The surface covered by this nanobody lay on the 50S ribosomal protein L7ae-like protein from Eubacteriaceae. It was formed mostly by helices and their neighboring loops, and it combined several arginines, a pair of acidic residues and a small nonpolar patch.

Target sequence: MLKSFDANTIVVGTRQTVKMIKKDKVSRVYIAKDCDEPIQQRIANLCEEHGIEIEQVDTMEELGEAAGIERKTAAVAKLK

Starting nanobody sequence: EVQLVESGGGLVQAGGSLRLSCAASGSTISDDDVGWYRQAPGKQRVVVASIYDGGEIHYSNSVKGRFTISRDNAKNTVYLQMNSLKPEDTAVYYCWLVDDPDNAYWGQGTQVTVSS

Structure prediction before any mutation:
């Protein structure tokens, strides 16, 4: 079971995750298993390219709840 | 509401060309990630080409050099130019769009059949 993140240590969503990866500010990425293929493909490719470890989470709803938002999300990035 | 409508599919001989179009409404494609996936009979849907919100383009290795993805922001339309078509390109081609809060939208698909 995924525990809640400290809001000050993460960014939420695919766009912010990609942005922070490219800035070399990400230590780990969490991605929802049920997100759509284009999101999974983009995140997986970038994480492989940048040597970032990915952790899978069962659903976008669980990941959104853990991130402390009122919406589902496909990705959360843990900042360095 | 976001809607995507594909067109341009059909039957073509190997070595031929087709151009697919995907007209978007309810969203501005220049602000979103857009692209094409395809699904051959009995197989999983796989990536063909993508344009990300920053303009960066990616192709699968199987189509690189033969297919070109583009967009016309004024017409809110995404294109896939398919050249040097092969029988293994036969599939239903789906246009997709992902917006900022990670909502994904898919078109109904257009059939491409490449005969030998």
């Amino acid at each position: 079971m995924l525990k809640s993140f400290d809001a000050n240590t993460i960014v939420v969503g695919t766009r912010q995750t990609v942005k922070m990866i490219k800035k070399d500010k990400v230590s780990r990425v969490y991605i929802a298993k049920d997100c759509d293929e284009p999101i999974q493909q983009r995140i997986a490719n970038l994480c492989e390219e940048h040597g970032i470890e990915i952790e899978q989470v069962d659903t976008m709803e669980e990941l959104g709840e853990a991130a402390g938002i009122e919406r589902k999300t496909a990705a959360v990035a843990k900042l360095k | 509401e976001v809607q995507l409508v594909e067109s341009g599919g059909g039957l073509v001989q190997a070595g031929g060309s087709l151009r697919l179009s995907c007209a978007a409404s309810g969203s501005t494609i220049s602000d979103d990630d857009v692209g094409w996936y395809r699904q051959a009979p009995g197989k999983q849907r796989v990536v063909v080409a993508s344009i990300y919100d920053g303009g960066e383009i990616h192709y699968s290795n199987s189509v690189k050099g033969r297919f070109t993805i583009s967009r016309d922001n004024a017409k809110n339309t995404v294109y896939l130019q398919m050249n040097s078509l092969k029988p293994e390109d036969t599939a239903v081609y789906y246009c997709w769009l992902v917006d900022d809060p990670d909502n994904a939208y898919w078109g109904q698909g257009t059939q491409v059949t490449v005969s030998s």

The structures and the effect of each substitution were computed rather than measured. Residues are numbered sequentially along each chain, not by an antibody scheme.

At the outset, the binder's CDR1 and CDR2 loops faced the target's basic residues Arg15, Lys22 and Arg42. CDR3 reached target Thr14, Pro38, Ile39 and Ala74, while framework residues lay along the target's stretch from Asp36 to Gln41.

## Variant 1: D31E

The D31E variant was predicted to bind about as strongly as the starting design and was not kept. This CDR1 residue hydrogen-bonded to target Arg15 through its backbone, a bond that the longer side chain left intact.

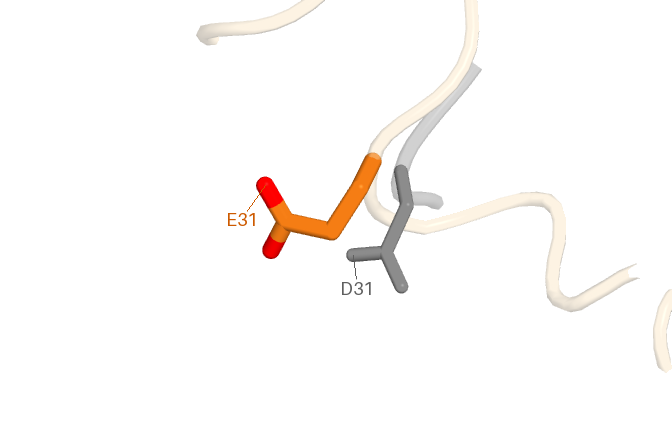
The D31E site, with the old side chain in gray and the new in orange; target residues, blue in other close-ups, are too distant to appear. Here and below, any dashes link polar atoms that lie close in one sampled model; the text counts only contacts that most of the models share.

## Variant 2: Y52L

Once Y52L was made, the predicted interaction was severely undermined, so tyrosine stayed. Tyr52 in CDR2 had rested against target Arg42, whereas the leucine variant could not be placed reliably on the target. A flat aromatic ring probably suited the arginine better than a branched side chain.

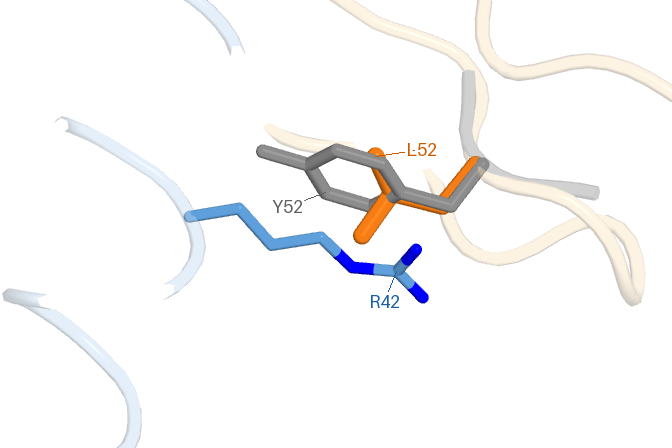
Y52L beside target Arg42.

## Variant 3: N103D

N103D looked like a large step backward in the predictions and was discarded. Asn103 in CDR3 had only grazed target Lys72. Aspartate gained a salt bridge to target Arg71, but the binder's adjacent Asp102 lost its packing against target Ile39, suggesting that the new pairing pulled the loop out of position.

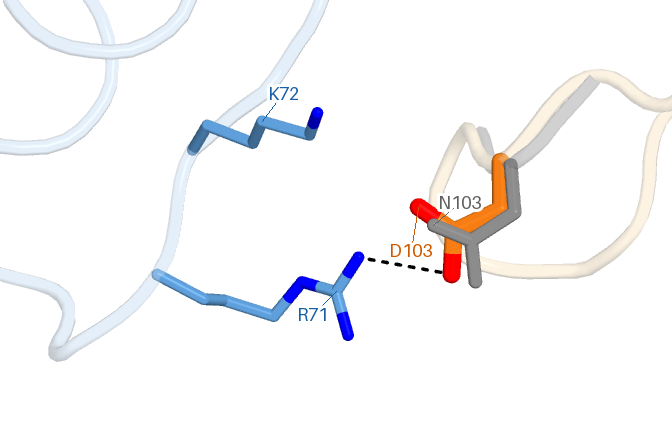
N103D with target Arg71 and Lys72.

## Variant 4: D99Q

With D99Q, predicted binding went down, and the substitution was dropped. Asp99 in CDR3 had lightly touched target Arg15, while glutamine made no lasting contact. Binder Asp102 again lost its packing on target Ile39, so the cost may have come through loop shape.

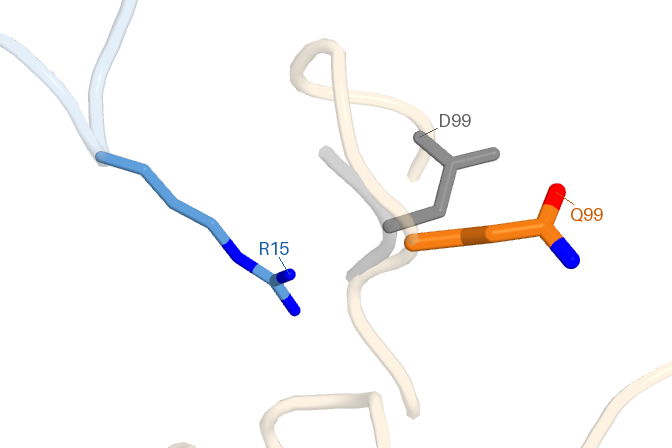
D99Q near target Arg15.

## Variant 5: D99E

For D99E, the computed verdict was a loss, and Asp99 remained. Glutamate preserved both the charge and the faint contact with target Arg15, yet binder Asp102 still slipped off target Ile39. The short length of aspartate therefore seemed to matter, since both longer replacements had the same effect.

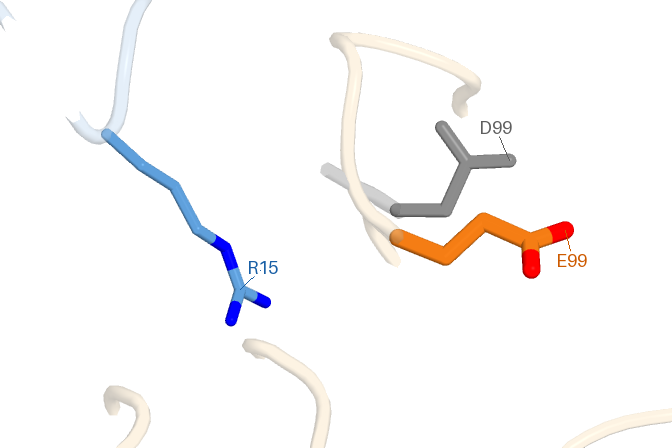
D99E near target Arg15.

## Variant 6: P101K

The P101K variant was predicted to bind more strongly and became the working design. Pro101 in CDR3 had made no consistent target contact, and lysine just reached target Arg71. So faint a contact between like charges hardly explained the gain; relief of proline's backbone constraint was one possibility.

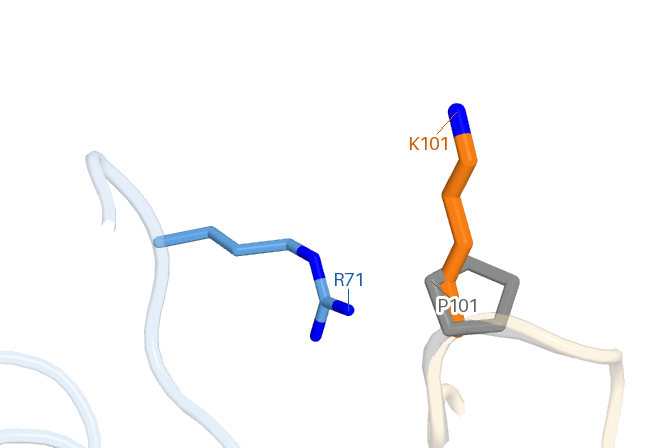
P101K with target Arg71.

## Variant 7: W96S

Once W96S was introduced, the modelled interaction weakened greatly, and tryptophan was retained. Trp96 in CDR3 had packed against target Pro38, which serine scarcely reached. Binder Tyr37 and Trp106 also lost their hydrogen bonds to target Glu37 and Asp36, respectively. New contacts from binder Val47, Val98 and Trp106 suggested that the interface had shifted without compensating for the missing ring.

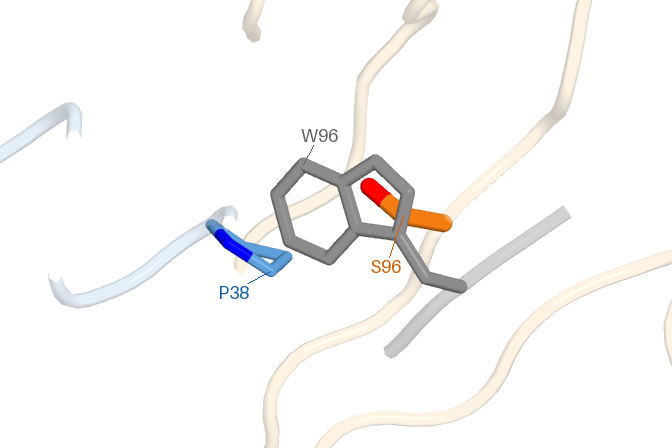
W96S beside target Pro38.

## Variant 8: D32N

D32N looked like an improvement in the predictions and joined P101K in the working design. In CDR1, a salt bridge to target Arg15 became a neutral hydrogen bond. That exchange alone did not explain the gain, although removing one charge from a run of three aspartates may have eased repulsion within the binder.

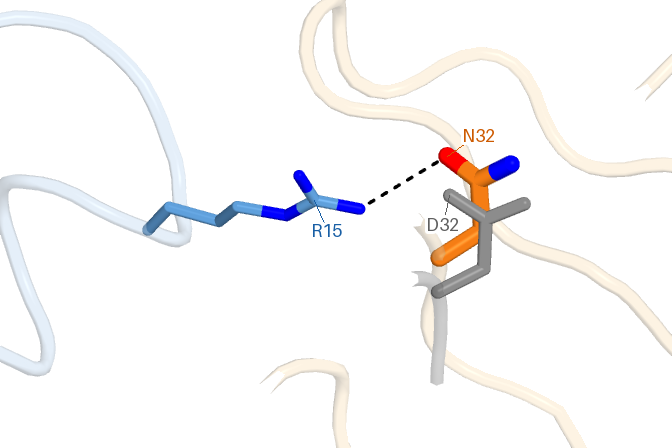
D32N with target Arg15.

## Variant 9: D102L

With D102L, predicted binding fell sharply, and the variant was set aside. Asp102 in CDR3 had hydrogen-bonded to the backbones of target Thr14 and Ala74 and the side chains of Thr14 and Thr73, while packing against Thr14, Ile39 and Ala74. A leucine side chain could supply none of those hydrogen bonds, and no dependable binding arrangement emerged.

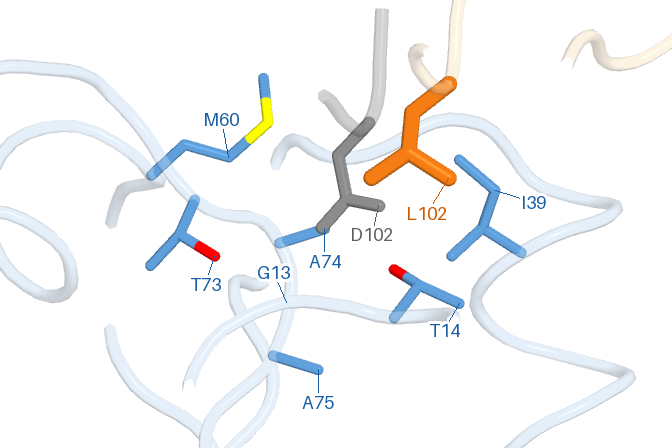
D102L among target residues including Thr14, Ile39, Thr73 and Ala74.

## Variant 10: D102K

The computed verdict on D102K was a heavy loss, so Asp102 stayed. Again the binder's placement was uncertain. Lysine is polar, but it is long, positive and unable to accept hydrogen bonds at its tip. Together with the leucine result, this pointed to a site suited to a compact acceptor.

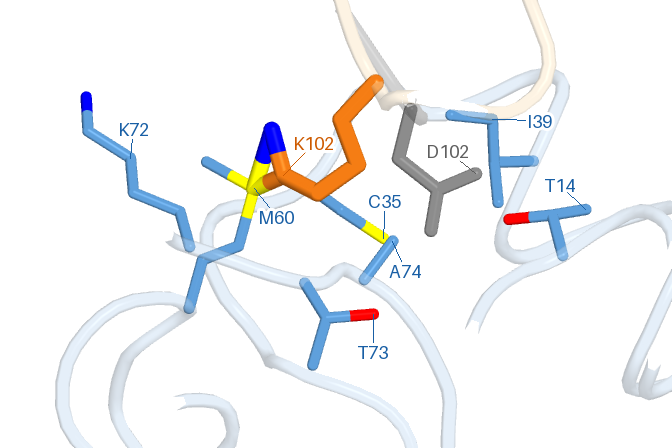
D102K among target residues including Thr14, Lys72, Thr73 and Ala74.

## Variant 11: Y52E

The Y52E variant was expected to bind much less strongly and was rejected. Glutamate still lay against target Arg42 and added a salt bridge to Lys22. Elsewhere, however, binder Tyr37 lost its hold on target Glu37, and binder Asp102 its packing on target Ile39. The aromatic ring may have helped to seat the whole nanobody.

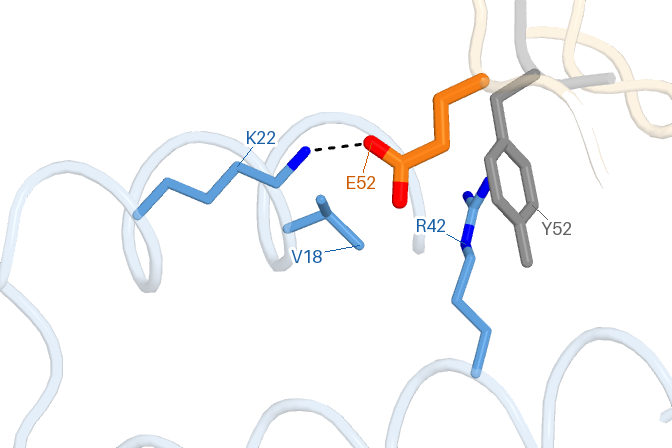
Y52E with target Val18, Lys22 and Arg42.

## Variant 12: W96M

After W96M, the predicted interaction was badly undermined, and Trp96 was kept. With the indole ring gone from target Pro38, the binder had no well-defined position. Since methionine fared poorly just as serine had, the site appeared to need a broad ring more than nonpolar character alone.

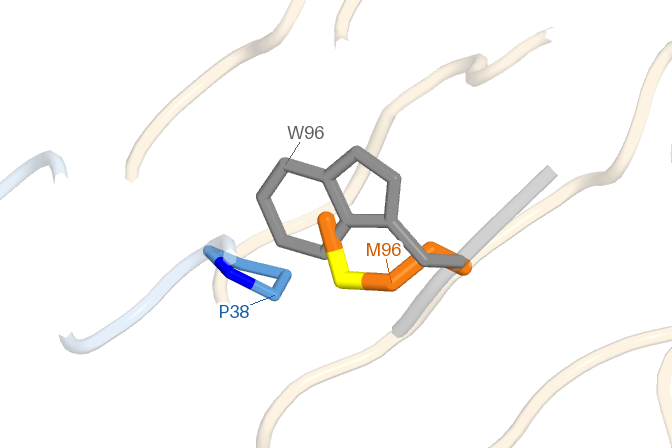
W96M beside target Pro38.

## Variant 13: D100N

D100N looked like a step backward in the predictions and was not adopted. Both residues at this CDR3 position packed against target Arg15. Because their shapes are nearly alike, the likeliest cost was the loss of negative charge beside the arginine.

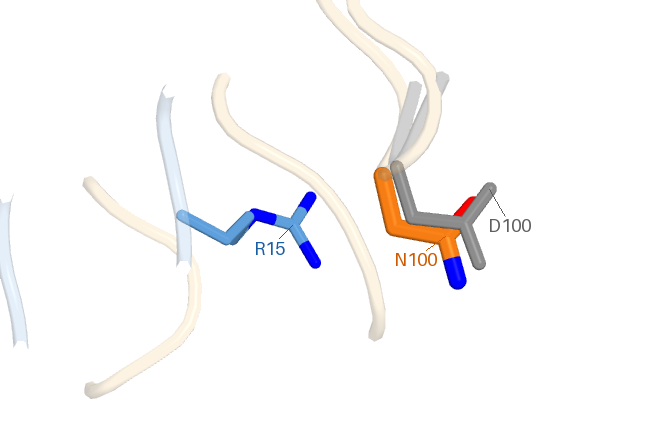
D100N with target Arg15.

## Variant 14: K101Q

With K101Q, predicted binding stayed roughly level, and lysine remained. Glutamine kept the packing against target Arg71 and removed the close approach of two positive charges, while binder Val47 lost contact with target Gln41. The earlier gain at this position thus seemed not to require a positive charge.

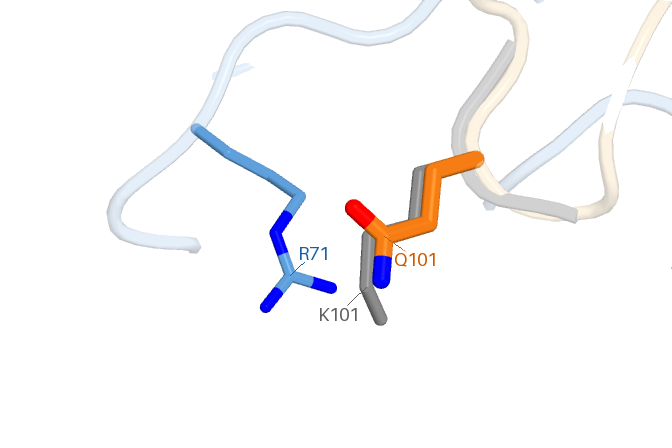
K101Q with target Arg71.

## Variant 15: D31S

For D31S, the computed verdict was neutral, leaving the working design unchanged. Serine preserved the backbone hydrogen bond to target Arg15, as glutamate had. Neither side-chain length nor charge appeared to matter much here.

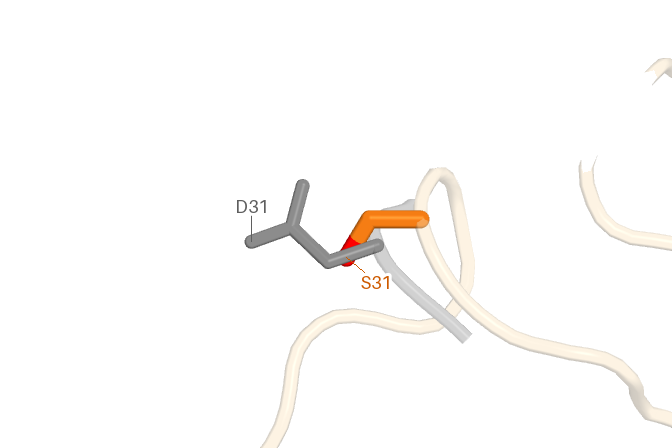
The D31S site, with no target residue near enough to be drawn.

## Variant 16: D100Y

The D100Y variant was predicted to bind far more weakly and was discarded. Tyrosine still lay against target Arg15, but binder Lys101 no longer packed against target Arg71. Like asparagine, tyrosine removed the negative charge, and its bulk may also have displaced the loop.

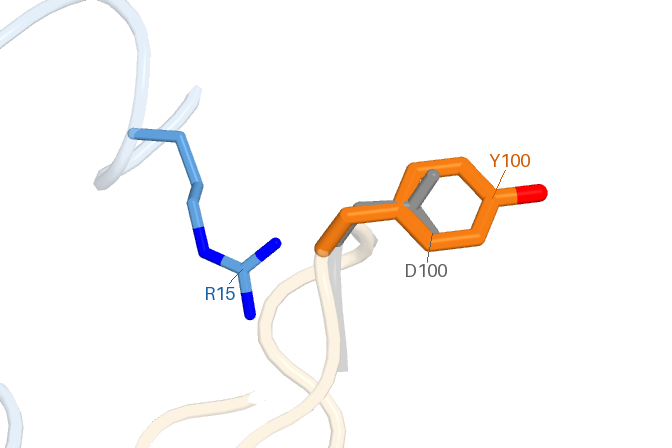
D100Y with target Arg15.

## Variant 17: Y52P

Once Y52P was made, the modelled interaction deteriorated markedly, and Tyr52 stayed. No trustworthy arrangement of the complex was found. Proline, like leucine and glutamate, removed the aromatic face from target Arg42, and it may also have distorted the CDR2 backbone.

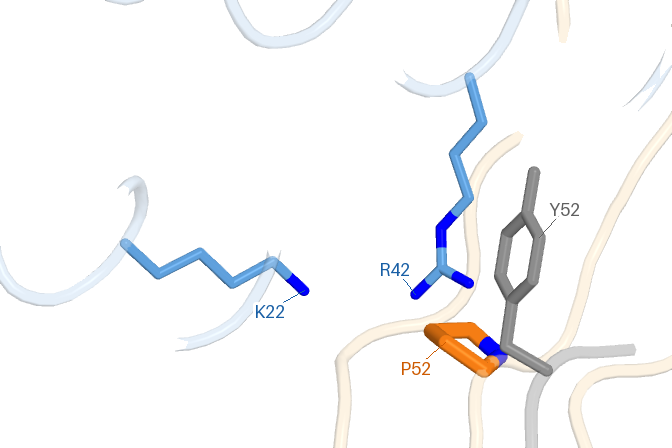
Y52P with target Lys22 and Arg42.

## Variant 18: D53Y

D53Y looked like an improvement in the predictions and entered the working design. Asp53 in CDR2 had both packed against target Arg15 and formed a salt bridge with it. Tyrosine kept only the packing, while binder Asn32 lost its hydrogen bond to that arginine and binder Val47 its contact with target Gln41. These losses left the gain unexplained, though an aromatic face may have offered the arginine a better surface.

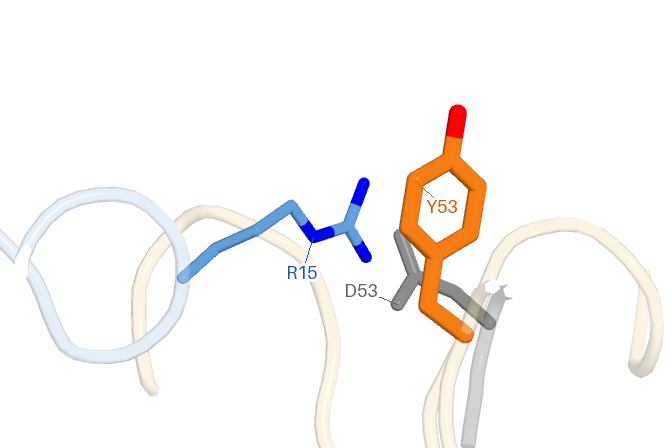
D53Y with target Arg15.

## What the target favored

The best design carried D32N+D53Y+P101K. It ranked far above the starting nanobody in predicted binding, and its interface was modelled with confidence.

Final nanobody sequence: EVQLVESGGGLVQAGGSLRLSCAASGSTISDNDVGWYRQAPGKQRVVVASIYYGGEIHYSNSVKGRFTISRDNAKNTVYLQMNSLKPEDTAVYYCWLVDDKDNAYWGQGTQVTVSS

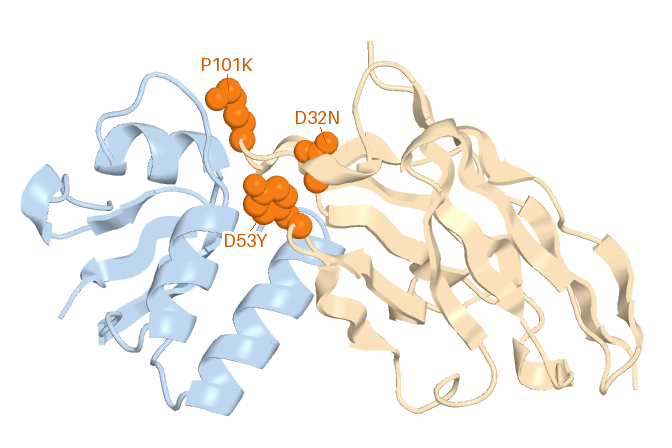
The final complex, with the target in pale blue, the binder in pale orange and the side chains of D32N+D53Y+P101K as orange spheres.

The predictions favored three anchors on the binder: a short, acidic hydrogen-bond acceptor at position 102 for target Thr14, Thr73 and Ala74; tryptophan at 96 against target Pro38; and tyrosine at 52 against target Arg42. Aspartate was also preferred at binder positions 99 and 100, apparently for length and charge, respectively. Binder Tyr37, Arg45, Glu56, Val98, Ala104 and Trp106 supplied further contacts but were never varied.

Around target Arg15, the predictions preferred asparagine at binder position 32 and tyrosine at 53 to the original aspartates, and tolerated both replacements at 31. Position 101 did about equally well with lysine or glutamine in place of proline.

They disfavored replacing the anchors, lengthening residue 99, neutralizing or enlarging residue 100, and placing aspartate at 103. An added salt bridge was a poor guide on this surface, since those gained at binder positions 52 and 103 both came with lost packing elsewhere and much weaker predicted binding.